# Swapping side chains on a nanobody against a DUF5678 protein

The target is a DUF5678 domain-containing protein from Gemmataceae.

Target sequence: MSAPDPSGPATATAAPPDPTPADADALFASAFWFDTHATAELIEPYRGMHVAILGEQIIDADSDKESLFRRLDAQDALPPYRVLIRYVPTEEEAWSGLW

Starting nanobody, numbered sequentially along the chain: QVQLVESGGGSVQAGGSLRLSCAASGSTSNVWGIGWFRQAPGKEREGVAALRLGGGRTYYADSVKGRFTVSLDNAKNTVYLQMNSLKPEDTALYYCAAYLRVRPGRFYDFDPQYWGQGTQVTVSA

Structure prediction before any mutation:
């Protein structure tokens, strides 16, 4: 009776990889930075817009999310999985519900 | 799909302590973290503290560092905010929210969601 032969470990390179734990930490850090530093002074110019955040900076913004994504996708130098997208509500939206 | 319920608020004098609870139920498979937020009258809702699930890393606003501690009880599916050395400026309605991983291309919509009704914290001088 022979023991089952465990398949040797496959070292496969996944084609586009999932975010690494480091990517997840960077995204979370950016999200929390925005949530703690996006005071009314910082966010007022962006009301009603989607903002792109890298590290602790707003690097681009647009009221049309698809236009924003197209501009960001055109920038090969931007690191994948590190750019956070957030919607900044209008004053009316911020007053109207759970914000 | 996730429900979050805050509790533990109340009134205390400056220098006092409170512990808030954020009990989670429902499907949590896409939750990357739990954040505590607060909103005082006439102000924007702001992040206070957060915990990334899976890694256990914690984050704090500068105004609360050293005074507030966020922690997780996996068995109860509950995140706590221990608030010590409370100040009148900590007075606010406190909320918890889930940081969800949205399925993206190269860029992430990584917004806090599933806000509860909040729990009031009042700190008198």
């Amino acid at each position: 009776m022979s023991a089952p032969d465990p398949s040797g470990p496959a070292t496969a390179t996944a084609a586009p990889p999932d975010p690494t734990p480091a990517d997840a930490d960077a995204l979370f850090a950016s999200a929390f930075w925005f949530d703690t530093h996006a005071t009314a002074e910082l966010i007022e110019p962006y009301r009603g817009m989607h903002v792109a955040i890298l590290g602790e900076q707003i690097i681009d913004a647009d009221s049309d999310k698809e236009s924003l994504f197209r501009r960001l996708d055109a920038q090969d130098a931007l690191p994948p999985y590190r750019v956070l997208i957030r919607y900044v509500p209008t004053e009316e939206e911020a007053w109207s519900g759970l914000w | 799909q996730v429900q979050l319920v805050e509790s533990g608020g109340g009134s205390v004098q400056a220098g006092g302590s409170l512990r808030l609870s954020c009990a989670a139920s429902g499907s949590t498979s896409n939750v990357w973290g739990i954040g505590w937020f607060r909103q005082a009258p006439g102000k924007e809702r702001e992040g206070v503290a957060a915990l990334r699930l899976g890694g256990g890393r914690t984050y704090y606003a500068d105004s609360v560092k050293g005074r507030f501690t966020v922690s997780l009880d996996n068995a109860k599916n509950t995140v706590y905010l221990q608030m010590n050395s409370l100040k009148p400026e900590d007075t606010a309605l406190y909320y918890c929210a889930a940081y969800l991983r949205v399925r993206p291309g190269r860029f992430y919509d990584f917004d806090p969601q599933y806000w509860g009704q909040g729990t009031q914290v009042t700190v008198s001088a």

All the structures and binding outcomes here come from computation, and none has been measured.

## CDR3 along the target's strand

With Phe110→Val and Asp111→Thr in the nanobody's CDR3, predicted binding improves greatly. Phe110 lies against the target's Leu27, Phe28, Ala31 and Leu84. The smaller valine keeps Ala31, Leu84 and a backbone hydrogen bond to Arg86, while threonine gives up Asp111's salt bridge to that arginine.

The pose shifts, bringing the binder's Trp32 onto target Pro19 and its Pro104 onto target Phe69. Less bulk may let the loop settle better, though neither swap can be credited alone. This mutant becomes the working design.

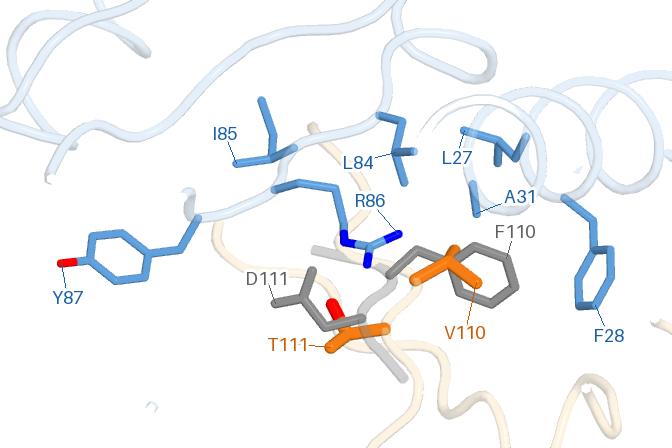
Phe110→Val and Asp111→Thr near target Leu27, Phe28, Ala31, Leu84 and Arg86, with old side chains gray, new ones orange and target residues blue. These views use one predicted model apiece and draw its polar contacts as dashes; the discussion ignores those that don't recur across predictions.

The predicted outcome of Phe107→Tyr is no real change in binding. Either ring nestles among the target's Phe69, Leu72, Asp73, Pro80, Val83 and Ile85. The hydroxyl brings hydrogen bonding to Asp73, but the binder's Tyr108 loses touch with target Tyr81. The working design keeps Phe107 for now.

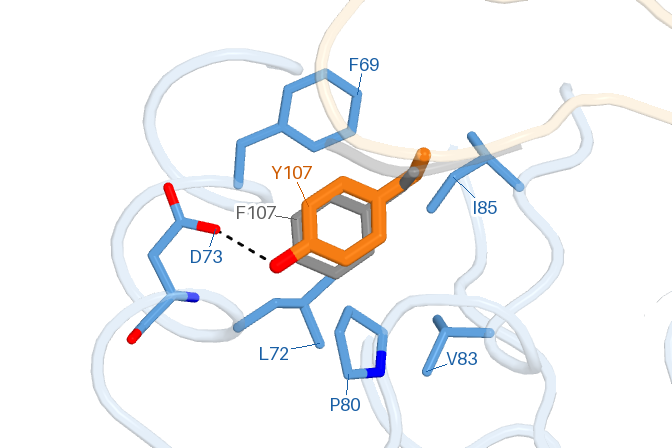
Phe107→Tyr among target Phe69, Leu72, Asp73, Pro80, Val83 and Ile85.

For Tyr99→Asp with Tyr108→Val, the computed direction of binding is steeply downward. Tyr99 rests on the target's Phe28, Ala31 and Asp35 and hydrogen-bonds to Asp35. Aspartate trades all this for a salt bridge with target Arg86. Val108 still pairs with the backbone of the target's strand, but loses the tyrosine's reach to Pro17, Pro19 and Tyr81. The pose shifts, and the loss of both rings probably outweighs the new contacts. The pair is dropped.

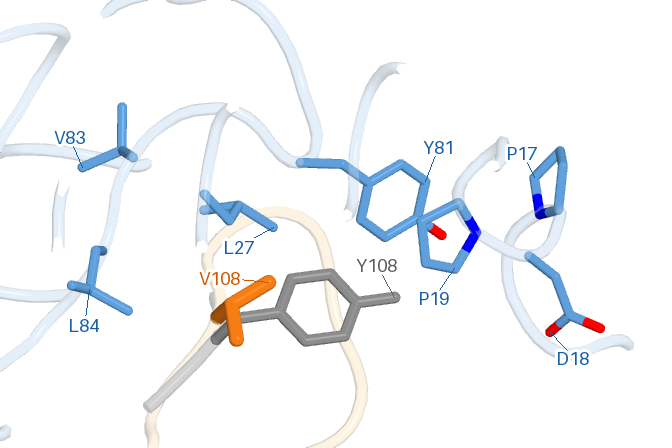
Tyr108→Val near target Pro17, Pro19, Leu27, Tyr81, Val83 and Leu84.

With Tyr99→Leu and Arg101→Ala, modelled binding weakens. Leucine still touches target Phe28, but loses Ala31 and cannot hydrogen-bond to Asp35. Alanine gives up Arg101's salt bridge with target Asp18 and finds no lasting partner. Either loss could be responsible, and neither swap is kept.

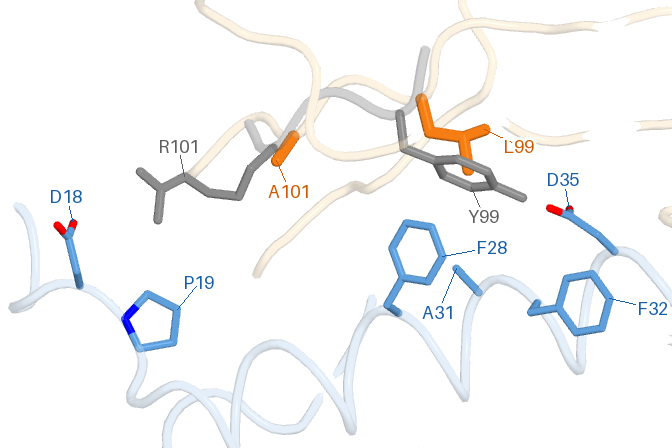
Tyr99→Leu and Arg101→Ala near target Asp18, Phe28, Ala31 and Asp35.

The expected outcome of Phe107→Tyr with Asp109→Ser is a gain in binding. Tyr107 again hydrogen-bonds to target Asp73. Where Asp109 only skims the target's strand, serine hydrogen-bonds to the backbone of Ile85, and the neighboring Val110 picks up target Phe28.

Since the tyrosine alone makes little difference, serine is the likely source of the gain, perhaps because a small, neutral side chain fits better against the strand. Both swaps join the working design.

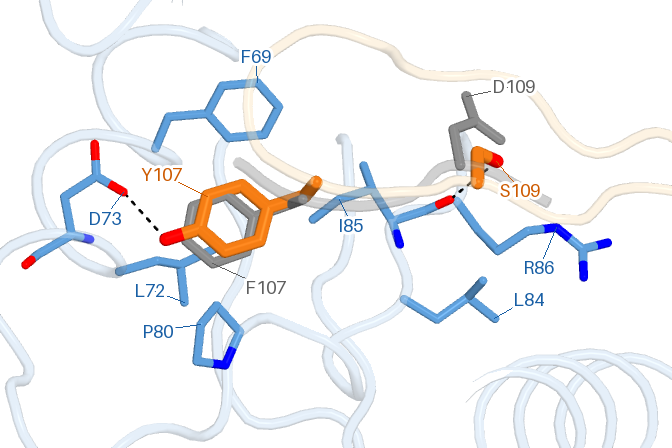
Phe107→Tyr and Asp109→Ser near target Phe69, Asp73, Leu84, Ile85 and Arg86.

## The middle of CDR3 and the helices on either side

For Pro104→Gly, predicted binding moves neither up nor down. In this design the proline only grazes the target's Lys65 and Phe69, and glycine still brushes Phe69, so there seems little to lose. A hydrogen bond from the binder's Thr111 to target Arg86 disappears without apparent cost. Pro104 stays.

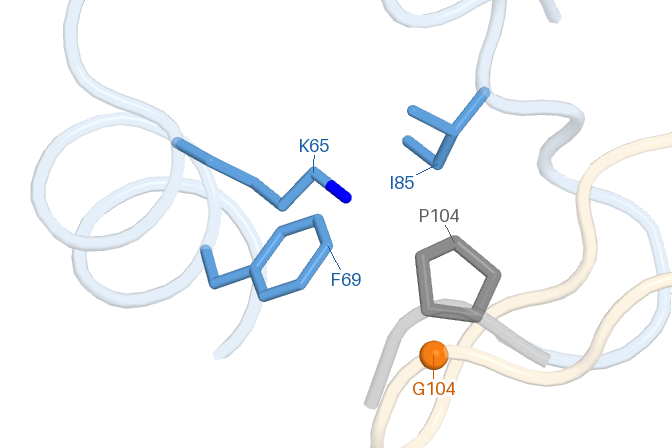
Pro104→Gly beside target Lys65, Phe69 and Ile85.

With Gly105→Asp and Tyr107→Lys, computed binding weakens sharply. Gly105 lies loosely by the target's Pro16 and Phe69, and aspartate makes no stable contact. Lysine hydrogen-bonds to the target backbone at Asp73 and Gln75, but abandons Phe69, Leu72, Val83 and Ile85.

The pose shifts, and the binder's Tyr108 takes over much of that greasy patch. A charged side chain is probably a poor match for it, although the aspartate may share the blame. Both swaps are discarded.

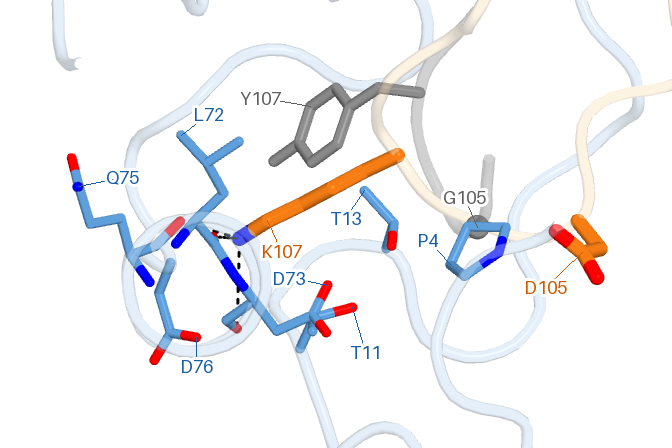
Tyr107→Lys and Gly105→Asp, with the old binder laid onto the new pose, near target Leu72, Asp73, Gln75 and Asp76.

The predicted outcome of Tyr99→Gln with Ser109→Asp is a large loss of binding. Glutamine keeps target Phe28 but loses Ala31 and the hydrogen bond to Asp35. Aspartate exchanges serine's hydrogen bond to target Ile85 for packing there and a salt bridge with Arg86. That charge pair does not rescue the mutant, and the working design is unchanged.

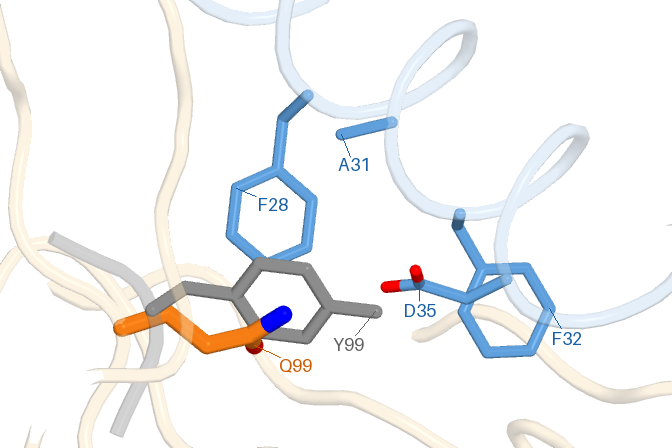
Tyr99→Gln facing target Phe28, Ala31, Phe32 and Asp35.

For Gly105→Lys, the modelled trend in binding is flat. Lysine leans on target Phe69, which glycine hardly reaches, and forms a salt bridge with Glu66. The added contacts do not explain the lack of change, though pinning down a flexible, charged side chain can cost as much as it returns. Gly105 stays.

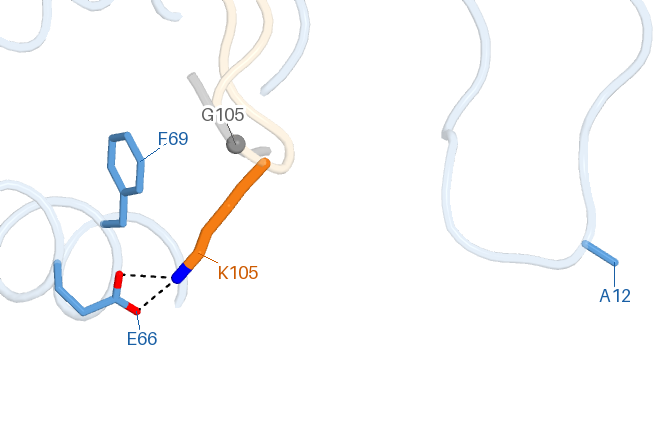
Gly105→Lys near target Ala12, Glu66 and Phe69.

## Around the target's Phe28 helix

With Arg52→Asn in CDR2 and Tyr99→Phe, predicted binding falls a long way. Arg52 stretches across the target's Ala24, Asp25 and Phe28 and forms a salt bridge with Asp25. The shorter, neutral asparagine loses Ala24 and offers Asp25 only a hydrogen bond. Phe99 keeps target Phe28, but loses Ala31 and has no hydroxyl for Asp35. Both aspartates end up less well partnered, which plausibly explains the drop. Neither swap is adopted.

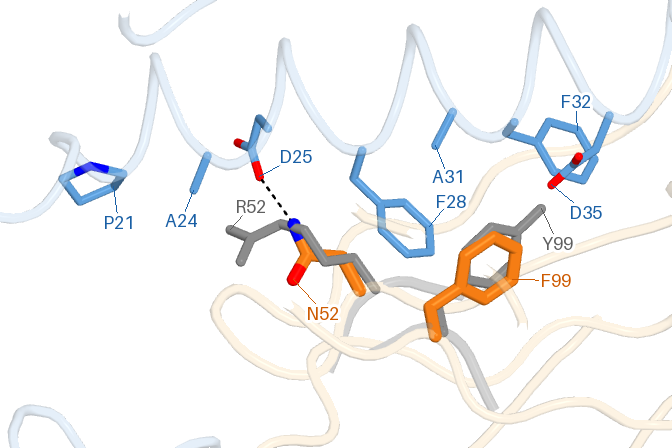
Arg52→Asn and Tyr99→Phe along target Ala24, Asp25, Phe28, Ala31 and Asp35.

The computed outcome of Trp32→Phe in CDR1 is a gain in binding. Tryptophan touches the target's Pro19, Ala24 and Leu27, while phenylalanine settles on Ala24 and Phe28. The binder's Tyr59 also gains a hydrogen bond to the backbone of target Asp25. A few CDR3 contacts fade, so the benefit may come from the smaller ring sitting more comfortably against the helix. The swap enters the working design.

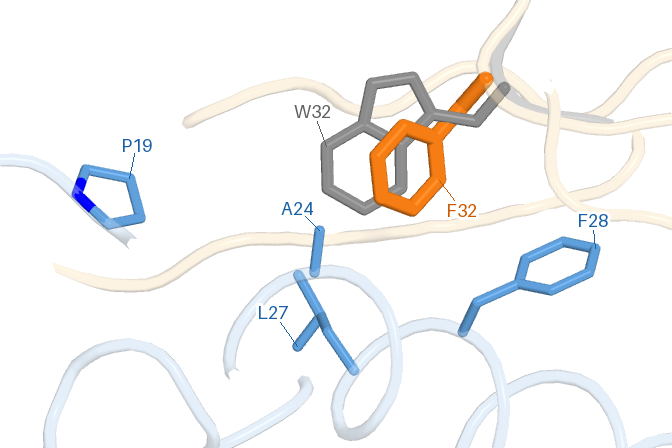
Trp32→Phe beside target Pro19, Ala24, Leu27 and Phe28.

For Tyr99→Leu with Val110→Ile, predicted binding heads sharply down. Leucine again holds target Phe28 but forfeits the hydrogen bond to Asp35. Isoleucine keeps valine's contacts and adds target Leu27 and Phe28, much as the original phenylalanine did. The extra packing does not make up the loss, and bulk here may even crowd the interface, though the two effects cannot be separated. The pair is set aside.

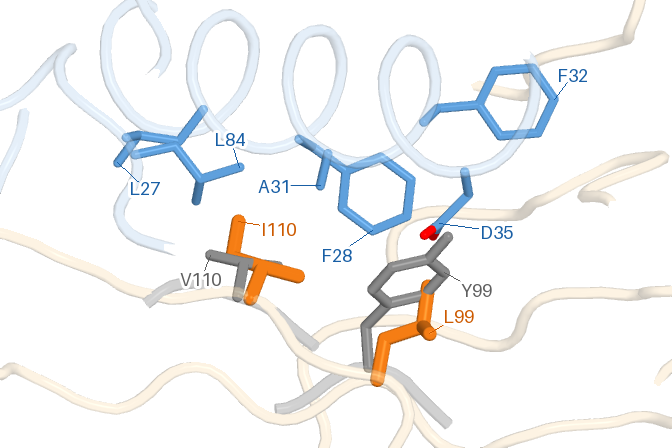
Val110→Ile and Tyr99→Leu near target Leu27, Phe28, Ala31, Asp35 and Leu84.

With Leu51→Met in CDR2, modelled binding holds steady. Both side chains make only glancing contact with target Phe28, so exchanging one hydrophobic residue for another probably goes unnoticed at the interface. Leu51 stays.

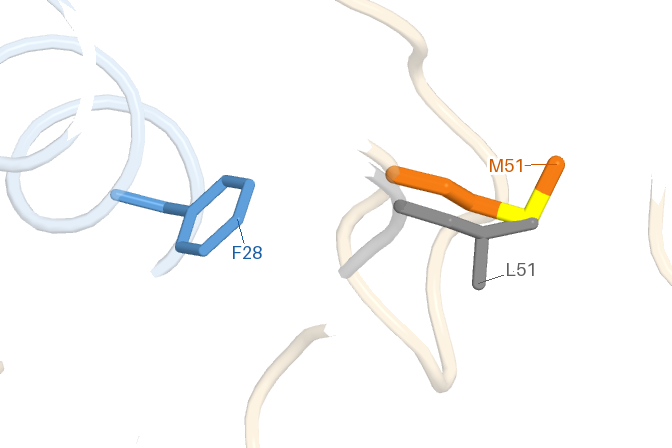
Leu51→Met near target Phe28.

The expected outcome of Gly33→Ile in CDR1 with Tyr99→Gln is a severe loss of binding. Beforehand, Gly33 just brushes target Phe28, while Tyr99 rests against it and hydrogen-bonds to Asp35. The mutant cannot be placed reliably on the target, so its contacts offer no explanation. Isoleucine may lack room, but Gln99 has already appeared in another poor mutant. Neither is kept.

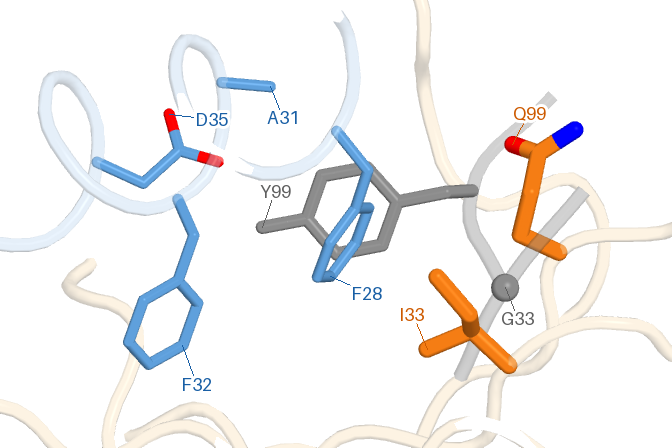
Tyr99→Gln and Gly33→Ile with target Phe28, Ala31, Phe32 and Asp35.

## The Phe69 pocket and the base of CDR3

For Tyr107→Ile, the predicted direction of binding is downward. Isoleucine keeps the target's Phe69, Leu72, Val83 and Ile85, but misses Pro80 and loses all contact with Asp73. Phenylalanine performed about as well as tyrosine earlier, so the reach of the ring probably matters more than the hydroxyl. Tyr107 stays.

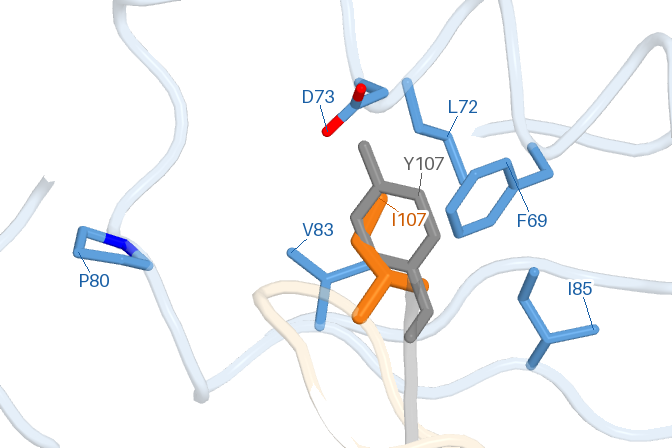
Tyr107→Ile among target Phe69, Leu72, Asp73, Pro80, Val83 and Ile85.

With Pro112→Glu, computed binding weakens greatly. Proline lightly touches the target's Asp35 and Arg86, and glutamate holds on to nothing. The pose shifts, and the binder's framework Gly47 loses its backbone hydrogen bond with target Asp35. The proline may brace CDR3, or a negative charge may be unwelcome near Asp35. The swap is not taken.

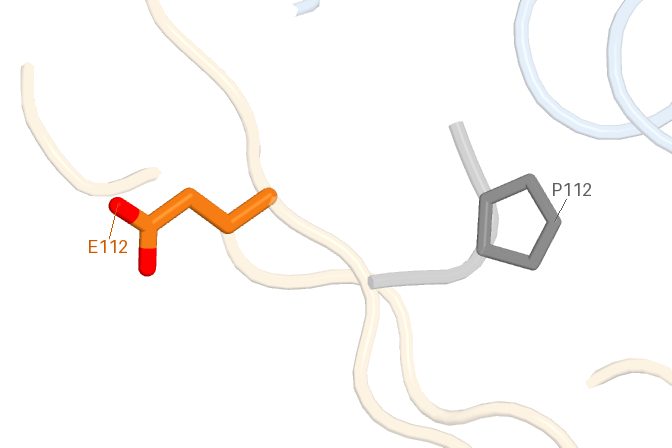
Pro112→Glu, with the old binder laid onto the new pose and no target residue close enough to draw.

## What the target wants

The best design carries Trp32→Phe, Phe107→Tyr, Asp109→Ser, Phe110→Val and Asp111→Thr. It is predicted to bind far better than the starting nanobody, with a confidently modelled interface.

Final sequence: QVQLVESGGGSVQAGGSLRLSCAASGSTSNVFGIGWFRQAPGKEREGVAALRLGGGRTYYADSVKGRFTVSLDNAKNTVYLQMNSLKPEDTALYYCAAYLRVRPGRYYSVTPQYWGQGTQVTVSA

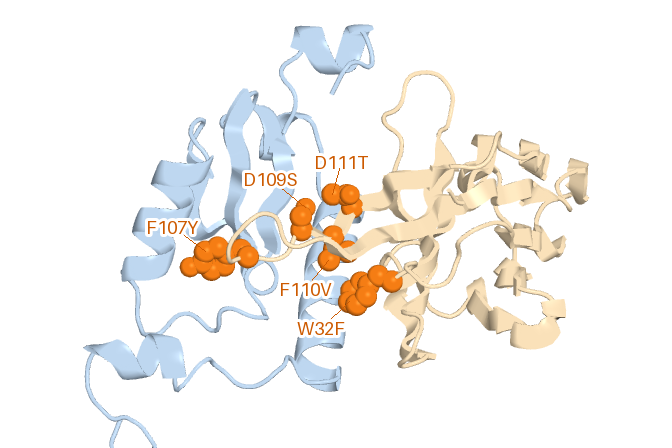
The whole final complex, with the target pale blue, the binder pale orange and the side chains that differ from the start as orange spheres.

Along the target's strand, the predictions favor an aromatic ring at binder position 107 to fill the pocket around target Phe69 and Ile85. They then favor Tyr108 reaching toward target Pro19, followed by the compact, neutral Ser109, Val110 and Thr111, and a proline at 112.

Against the target's Phe28 helix, they favor phenylalanine over tryptophan at binder position 32, with Arg52 paired to target Asp25 and Tyr99 hydrogen-bonded to target Asp35. Every mutant that replaces Tyr99 fares worse, although each also carries a second swap. Binder positions 51, 104 and 105 tolerate the single swaps tried there.

The predictions argue against giving up the ring at 107, adding bulk at 110, or placing acidic residues at the binder's 99, 109, 111 and 112, though much of that evidence comes from paired swaps. Even a salt bridge to target Arg86 is no sign of better predicted binding: the favored design does without one.